The surface of the Leptospira hemin receptor covered by this binder was mostly helical, with leucine, methionine and valine side chains lying among charged and polar ones. The binder, a 64-residue miniprotein, met it with two helices and their connecting loop. All structures and changes in binding described here were computational predictions, not experimental observations.

Target sequence: MALGNEEIELVRASFEKVYTNKDEVAALFYSKLFELEPSYKSLFKGDMNEQGRKLMLMLRTLVSGLGDLANLVPVIQDMGKRHVKYGVQSKDYDVVGAALLATLQQGLGAEFTPKLRGLWTDIYQIVAKTAIEGSQQ

Starting binder: DEEEEIRELMDLFEDVMDIIEEFPDDYEGDIFAGLLRFLESRLARRFGERVLEEVRRRYRRRKR

Computed backbone of the complex, before any changes:
Amino acid sequence: MALGNEEIELVRASFEKVYTNKDEVAALFYSKLFELEPSYKSLFKGDMNEQGRKLMLMLRTLVSGLGDLANLVPVIQDMGKRHVKYGVQSKDYDVVGAALLATLQQGLGAEFTPKLRGLWTDIYQIVAKTAIEGSQQ
Amino acid sequence: DEEEEIRELMDLFEDVMDIIEEFPDDYEGDIFAGLLRFLESRLARRFGERVLEEVRRRYRRRKR
């Protein structure tokens, strides 16, 4: 899958819309994640509001770099390496992906078209694969 | 346009710096250091070292 400039702009615009309500979106993401896999709660210590801020900023930075993915690869690989300590496996990325897509669906409503869902799915798969590769280094 | 992209990257730079400074001993701090390096590299590659230096200077003045 290759992202053209138009596709990158669609993804960026959709993310900026949800970023307007970033605290609520982050809370929604964690709610959906823990609904899908309750055992993940033990992996998050500390204030979930602070965790949400970190999550949303990390996502915003990654989305900003979609036209520059080659320079994001080392950052994404390092994220994958750090999650190995918590026992994160490749199947866990599927759960995270499902929670992300459900969050975007609820946050965007009718604007989350089948085309946009496909683009976000493709991007997530690239990021997840890159993180998994980093965890194996 | 170029000015809009600089503003967006500057906002990200400042937000990432705020996280790094607010949570200096946080386990996730190294991830944000990586994000910062990415943003600095992009500013320098796209707009030159002078723009990156100005972004850094504006952040330091903001803190006081």
């Amino acid at each position: 899958m290759a992202l053209g400039n138009e596709e990158i702009e669609l993804v960026r615009a959709s993310f900026e819309k949800v970023y307007t309500n970033k605290d609520e979106v982050a809370a929604l993401f964690y709610s959906k994640l823990f609904e899908l896999e309750p055992s993940y709660k033990s992996l998050f210590k500390g204030d979930m509001n602070e965790q949400g801020r970190k999550l949303m900023l990390m996502l915003r930075t990654l989305v900003s770099g979609l036209g520059d993915l080659a320079n994001l690869v080392p950052v994404i690989q390092d994220m994958g390496k750090r999650h190995v300590k918590y026992g994160v496996q490749s199947k866990d990325y599927d759960v995270v992906g499902a929670a992300l897509l459900a969050t975007l669906q609820q946050g965007l409503g009718a604007e989350f078209t089948p085309k946009l869902r496909g683009l976000w799915t493709d991007i997530y798969q690239i990021v997840a694969k890159t993180a998994i590769e980093g965890s194996q280094q | 346009d170029e000015e809009e992209e600089i503003r967006e990257l500057m906002d990200l730079f400042e937000d990432v710096m705020d996280i790094i400074e607010e949570f200096p001993d946080d386990y996730e701090g190294d991830i944000f250091a990586g994000l910062l390096r990415f943003l600095e590299s992009r500013l320098a590659r796209r707009f030159g070292e002078r723009v990156l230096e100005e972004v850094r200077r504006r952040y330091r003045r903001r803190k006081r």

Each trial introduced substitutions into the current lead, the best binder up to that point, and was judged against it.

## Trial 1: V16L

Binder V16, in the first helix, rested against target L57. Lengthening it to leucine was predicted to be damaging. The leucine still reached L57, but binder I19 lost target K54 and binder L39 lost target T61, suggesting that the extra bulk disturbed the fit.

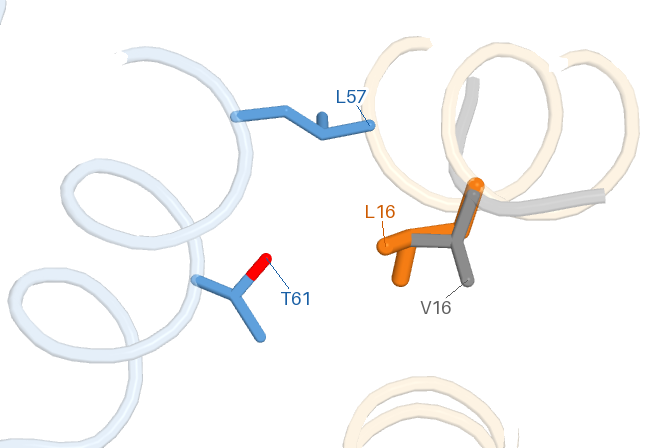
V16L is shown with the old side chain in gray, the new one in orange, and target L57 and T61 in blue. In every panel, a dashed line is a polar contact in that particular model; some don't hold up in repeat predictions, and the text doesn't count them.

## Trial 2: G34Y+F38G

In the binder's second helix, G34 grazed target V75, while F38 covered target G65, D68, N71 and L72. The double substitution ranked far worse, and the binder could no longer be placed reliably. Removing the broad phenylalanine contact, crowding position 34, or both could have been responsible.

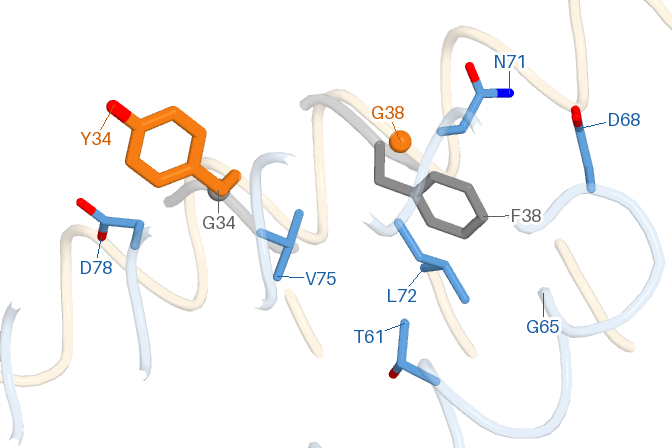
G34Y and F38G with target G65, D68, N71, L72 and V75.

## Trial 3: F23K+R42Y

Binder F23, in the loop, lay against target E50 and K54. Binder R42 hydrogen-bonded to the backbone of target S64, close to the like-charged target R12. This pair underperformed in silico. Binder K23 made no lasting contact, and Y42 leaned on target D68. Although binder Y27 gained hydrogen bonds, E8 and D26 lost their salt bridges, perhaps adding to the cost of removing the ring at 23.

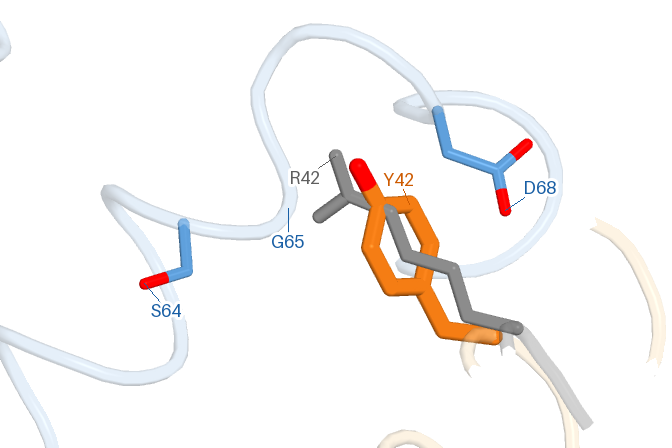
R42Y with target S64, G65 and D68.

## Trial 4: E8P

Binder E8 formed a salt bridge with target R12. With proline there, the design was less likely to bind, by the model. No steady contact replaced the bridge, and proline, which lacks a backbone amide hydrogen, may also have weakened the first helix.

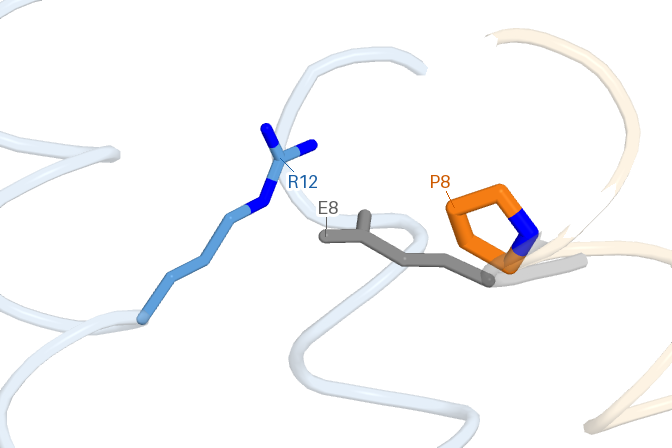
E8P with target R12.

## Trial 5: D11E+E28D

Binder D11, in the first helix, had no steady partner, while loop residue E28 hydrogen-bonded to target Q51 and paired with target K54. The combination was predicted to be advantageous and became the current lead. The longer E11 just reached target R60, and the shorter D28 kept the K54 salt bridge but released Q51. Better placement of unchanged charges may have helped, though neither substitution was tested alone.

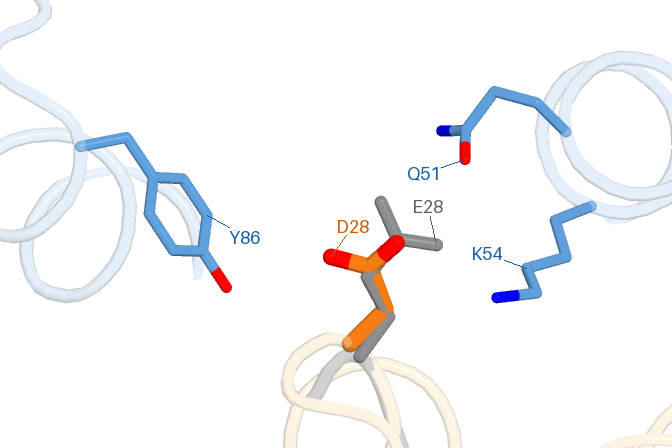
E28D with target Q51, K54 and Y86.

## Trial 6: R45N

Binder R45, in the second helix, made a salt bridge with target D68. Asparagine ranked worse. It found no steady partner, and binder F38 also lost touch with D68. The position probably needed arginine's reach and positive charge.

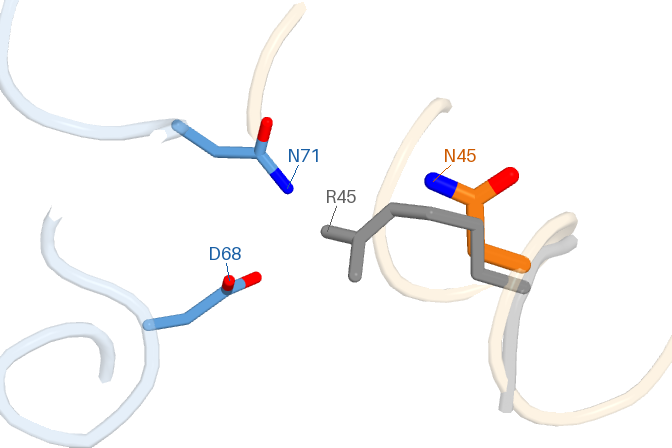
R45N with target D68 and N71.

## Trial 7: D15G+F23P

Binder D15 touched target L57, and F23 touched target E50 and K54. Replacing both was predicted to be harmful. Glycine only brushed L57, proline held no contact, and binder E22 lost its salt bridge to target R53. New hydrogen bonds from binder Y27 and R42 apparently could not offset these losses.

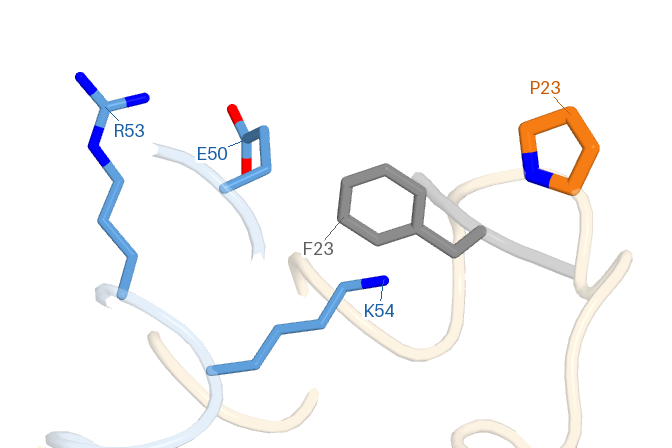
F23P with target E50, R53 and K54.

## Trial 8: I19Y

In the current lead, binder I19 sat against target R53 and K54. Tyrosine underperformed in silico. It touched both and added target L57, but binder V16 lost L57 and binder F23 lost K54. The ring seemed to gain its contacts at its neighbors' expense.

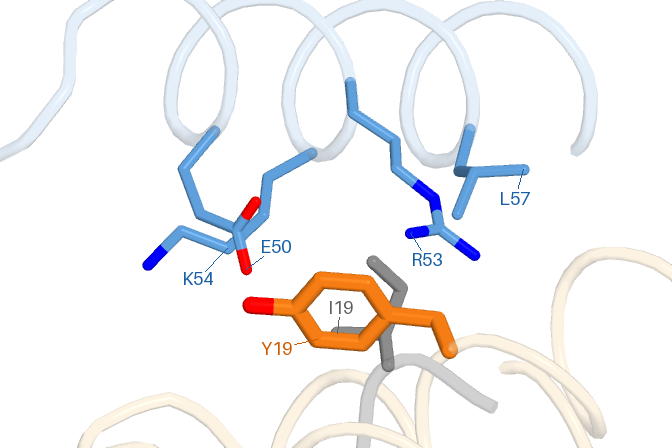
I19Y with target E50, R53, K54 and L57.

## Trial 9: D26Y+D30E

Binder D26 and D30 formed salt bridges with target K54 and R82, respectively. The variant ranked worse. E30 preserved the R82 bridge, whereas Y26 scarcely reached K54. The missing loop charge was a plausible cause, although the two effects were not separated.

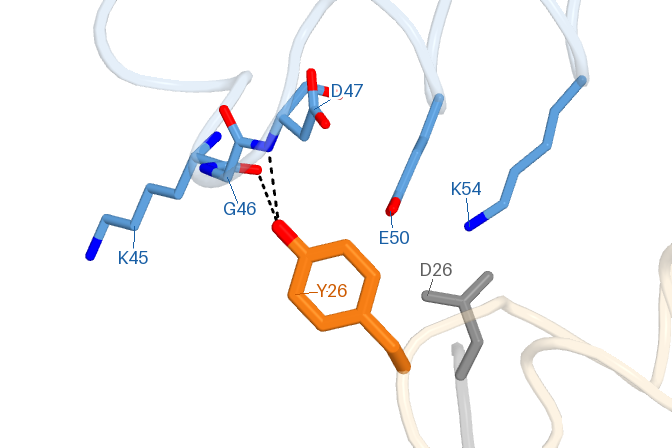
D26Y with target D47, E50 and K54.

## Trial 10: I31D

Binder I31, early in the second helix, nestled against target M79 and R82. Aspartate outperformed it in silico and was carried forward. D31 still touched M79 while adding a salt bridge to R82 and a hydrogen bond to target H83. Binder F32 also gained target M58, and binder L35 shifted from target V75 to M79. A carboxylate probably suited this spot because it could engage polar groups that isoleucine could not.

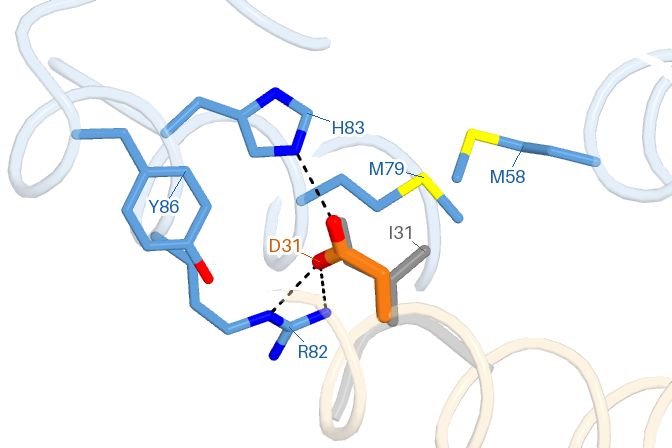
I31D with target M79, R82 and H83.

## Trial 11: Y27F

Binder Y27 lay against target Y86 and made a backbone hydrogen bond to it. Phenylalanine was predicted to be tolerated, with no clear gain, so the current lead stood. Both interactions survived, suggesting that the binder's hydroxyl contributed little.

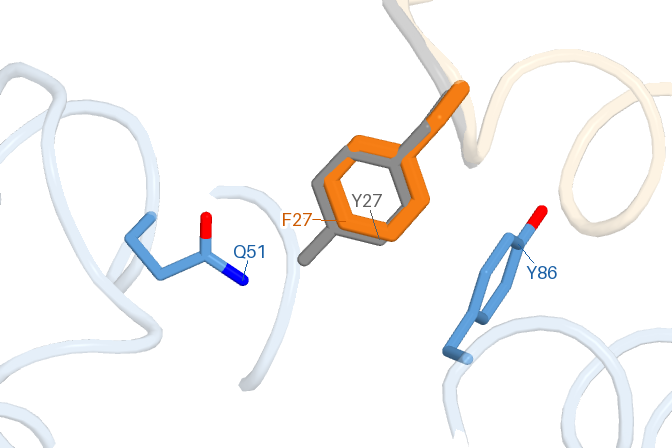
Y27F with target Q51 and Y86.

## Trial 12: D15V

Binder D15 rested on target L57. With valine, the design was far less likely to bind, by the model. V15 still touched L57, but binder I19 lost target R53 and binder L12 lost target T61. Valine's branching near the backbone may have unsettled the helix, though the contacts did not fully explain so large a drop.

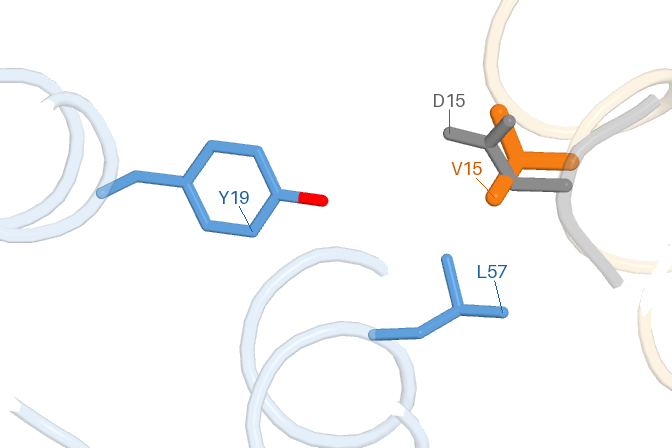
D15V with target Y19 and L57.

## Trial 13: E22D+L35S

Binder E22 paired with target R53, and L35 fitted against target M58, T61 and M79. Shortening both was predicted to be severely damaging. D22 lost the salt bridge, S35 only skimmed the surface, and binder L39 came away from T61. Uncovering a largely nonpolar patch was probably costly, but the broken bridge could also have mattered.

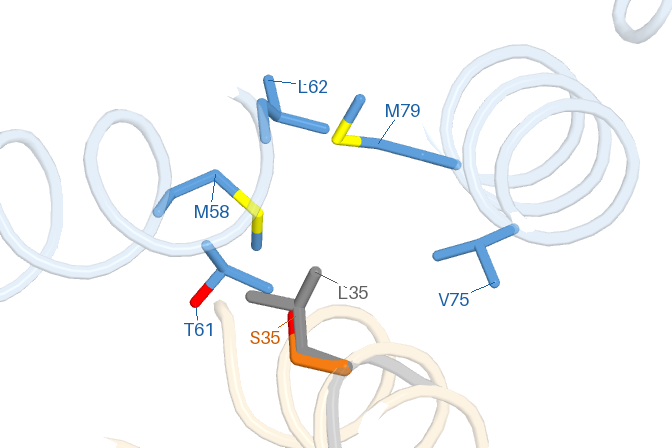
L35S with target M58, T61, V75 and M79.

## Trial 14: I19D

Binder I19 lay along target R53 and K54, both positively charged. Aspartate ranked worse. It formed a salt bridge with K54 but no longer touched R53, and binder E22 lost its bridge to that arginine. Nonpolar contact with the long stems of these side chains was apparently worth more than another charge pair.

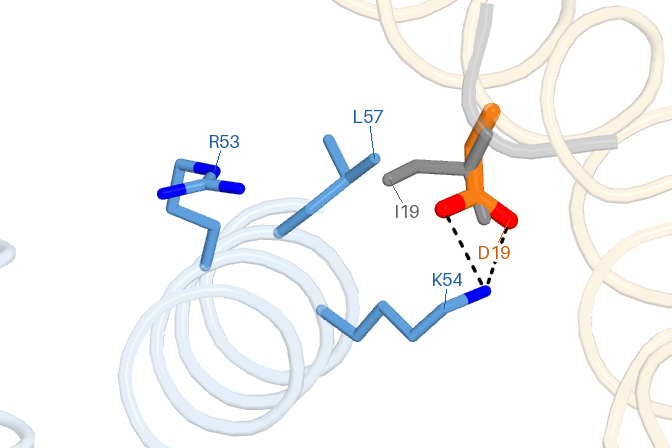
I19D with target R53, K54 and L57.

## Trial 15: F32L

Binder F32 spanned target K54, L57 and M58. Leucine underperformed by a wide margin in silico. It retained K54 and M58 but missed L57, and binder L12 lost target T61. The site seemed to require the ring's size and shape as well as its hydrophobicity.

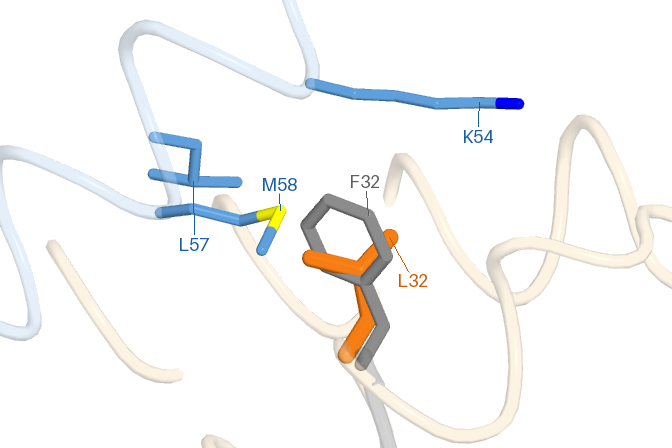
F32L with target K54, L57 and M58.

## Trial 16: E8Y+L12I

Binder E8 paired with target R12 but also sat near the negative target E16, while binder L12 touched target R60 and T61. The substitutions were together predicted to be helpful and entered the current lead. Y8 spread over target R12, E16 and S64, and I12 kept the leucine's partners. Binder E5 took over the R12 salt bridge, and binder R42 gained one to target D68. Broader packing and less repulsion offered a likely explanation, though the share of each substitution was unknown.

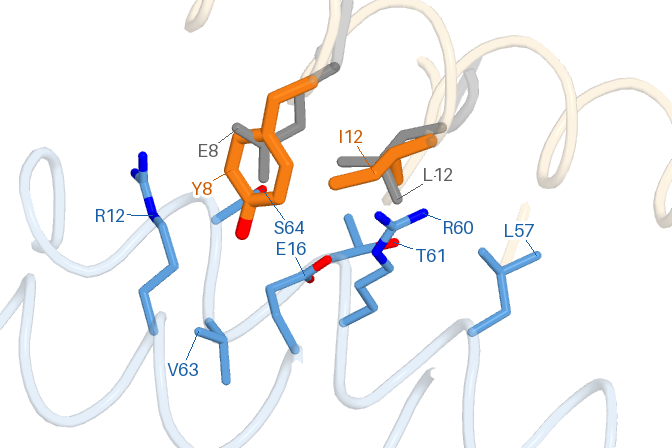
E8Y and L12I with target R12, E16, R60, T61 and S64.

## Trial 17: I12N+D30Y

Binder I12 contacted target R60 and T61, and D30 leaned on target R82. This variant ranked far worse, with no trustworthy bound arrangement. A polar amide at a packing position or a bulky ring beside R82 might each have disrupted the interface.

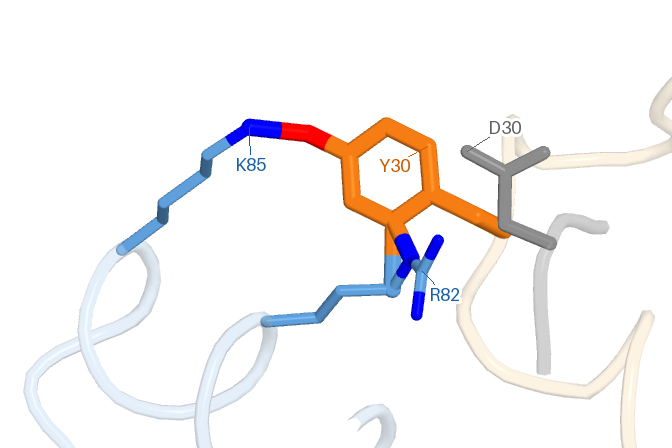
D30Y with target R82 and K85.

## Trial 18: I19F+D25G

Binder I19 now touched target R53, K54 and L57, while loop residue D25 had no stable partner. The pair was predicted to be very harmful. F19 kept only K54, and G25 remained without a partner. A poorly fitting ring would be consistent with I19Y, although glycine may also have loosened the loop.

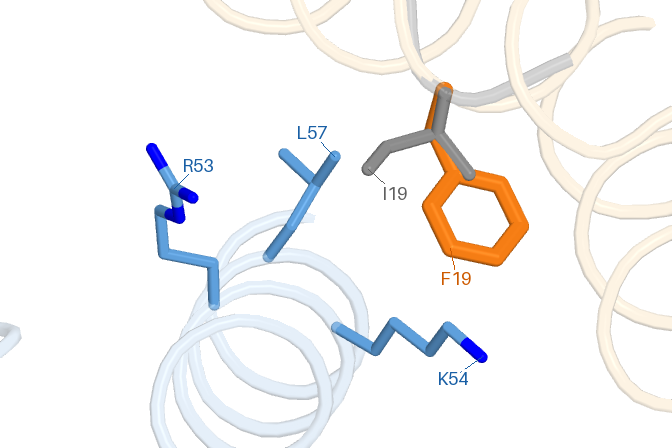
I19F with target R53, K54 and L57.

## Trial 19: Y27F

Binder Y27 still met target Y86 through packing and a backbone hydrogen bond. In this newer background, phenylalanine ranked about the same and was not adopted. It kept the packing but lost the hydrogen bond, which apparently mattered little.

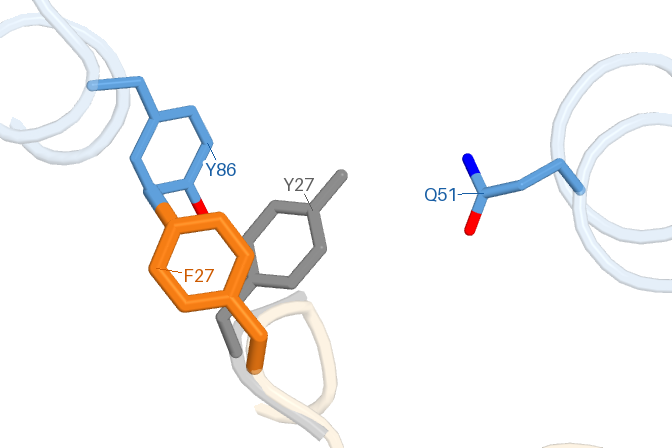
Y27F with target Q51 and Y86.

## What the predictions favored

The best design came from trial 16 and carried E8Y+D11E+L12I+E28D+I31D. It ranked far better than the starting binder, and its interface was predicted with confidence.

Final binder: DEEEEIRYLMEIFEDVMDIIEEFPDDYDGDDFAGLLRFLESRLARRFGERVLEEVRRRYRRRKR

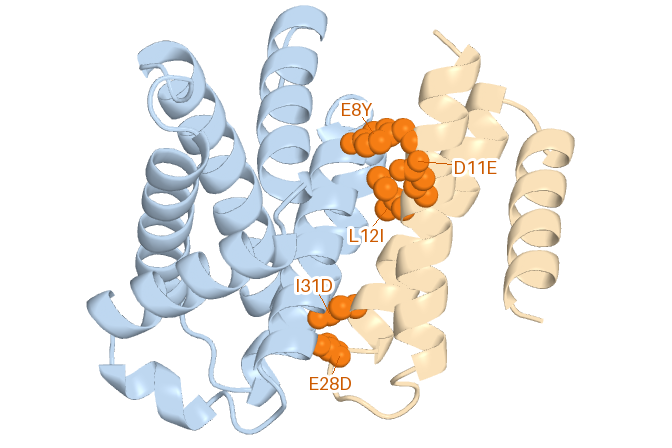
The whole final complex, with the target in pale blue, the binder in pale orange and side chains that differ from the start as orange spheres.

The predictions favored a closely fitted nonpolar center over target L57, M58, T61 and M79 and the stems of R53 and K54. Single substitutions supported valine at binder position 16, isoleucine at 19 and especially phenylalanine at 32. Paired substitutions pointed, less directly, to leucine or isoleucine at 12, leucine at 35 and phenylalanine at 23 and 38.

Around that center, the model preferred complementary charges, most clearly binder D31 facing target R82 and H83, and binder R45 facing target D68. The best design also set acidic residues at 5, 11, 22, 26 and 28 against target R12, R60, R53 and K54, and placed tyrosine at 8, beside the opposite charges of target R12 and E16. Either tyrosine or phenylalanine served at binder position 27.

The binder changes to avoid, by these predictions, were extra bulk at 16 or 19, aspartate at 19, valine in place of D15, proline at 8, and shrinking the large nonpolar side chains of the second helix.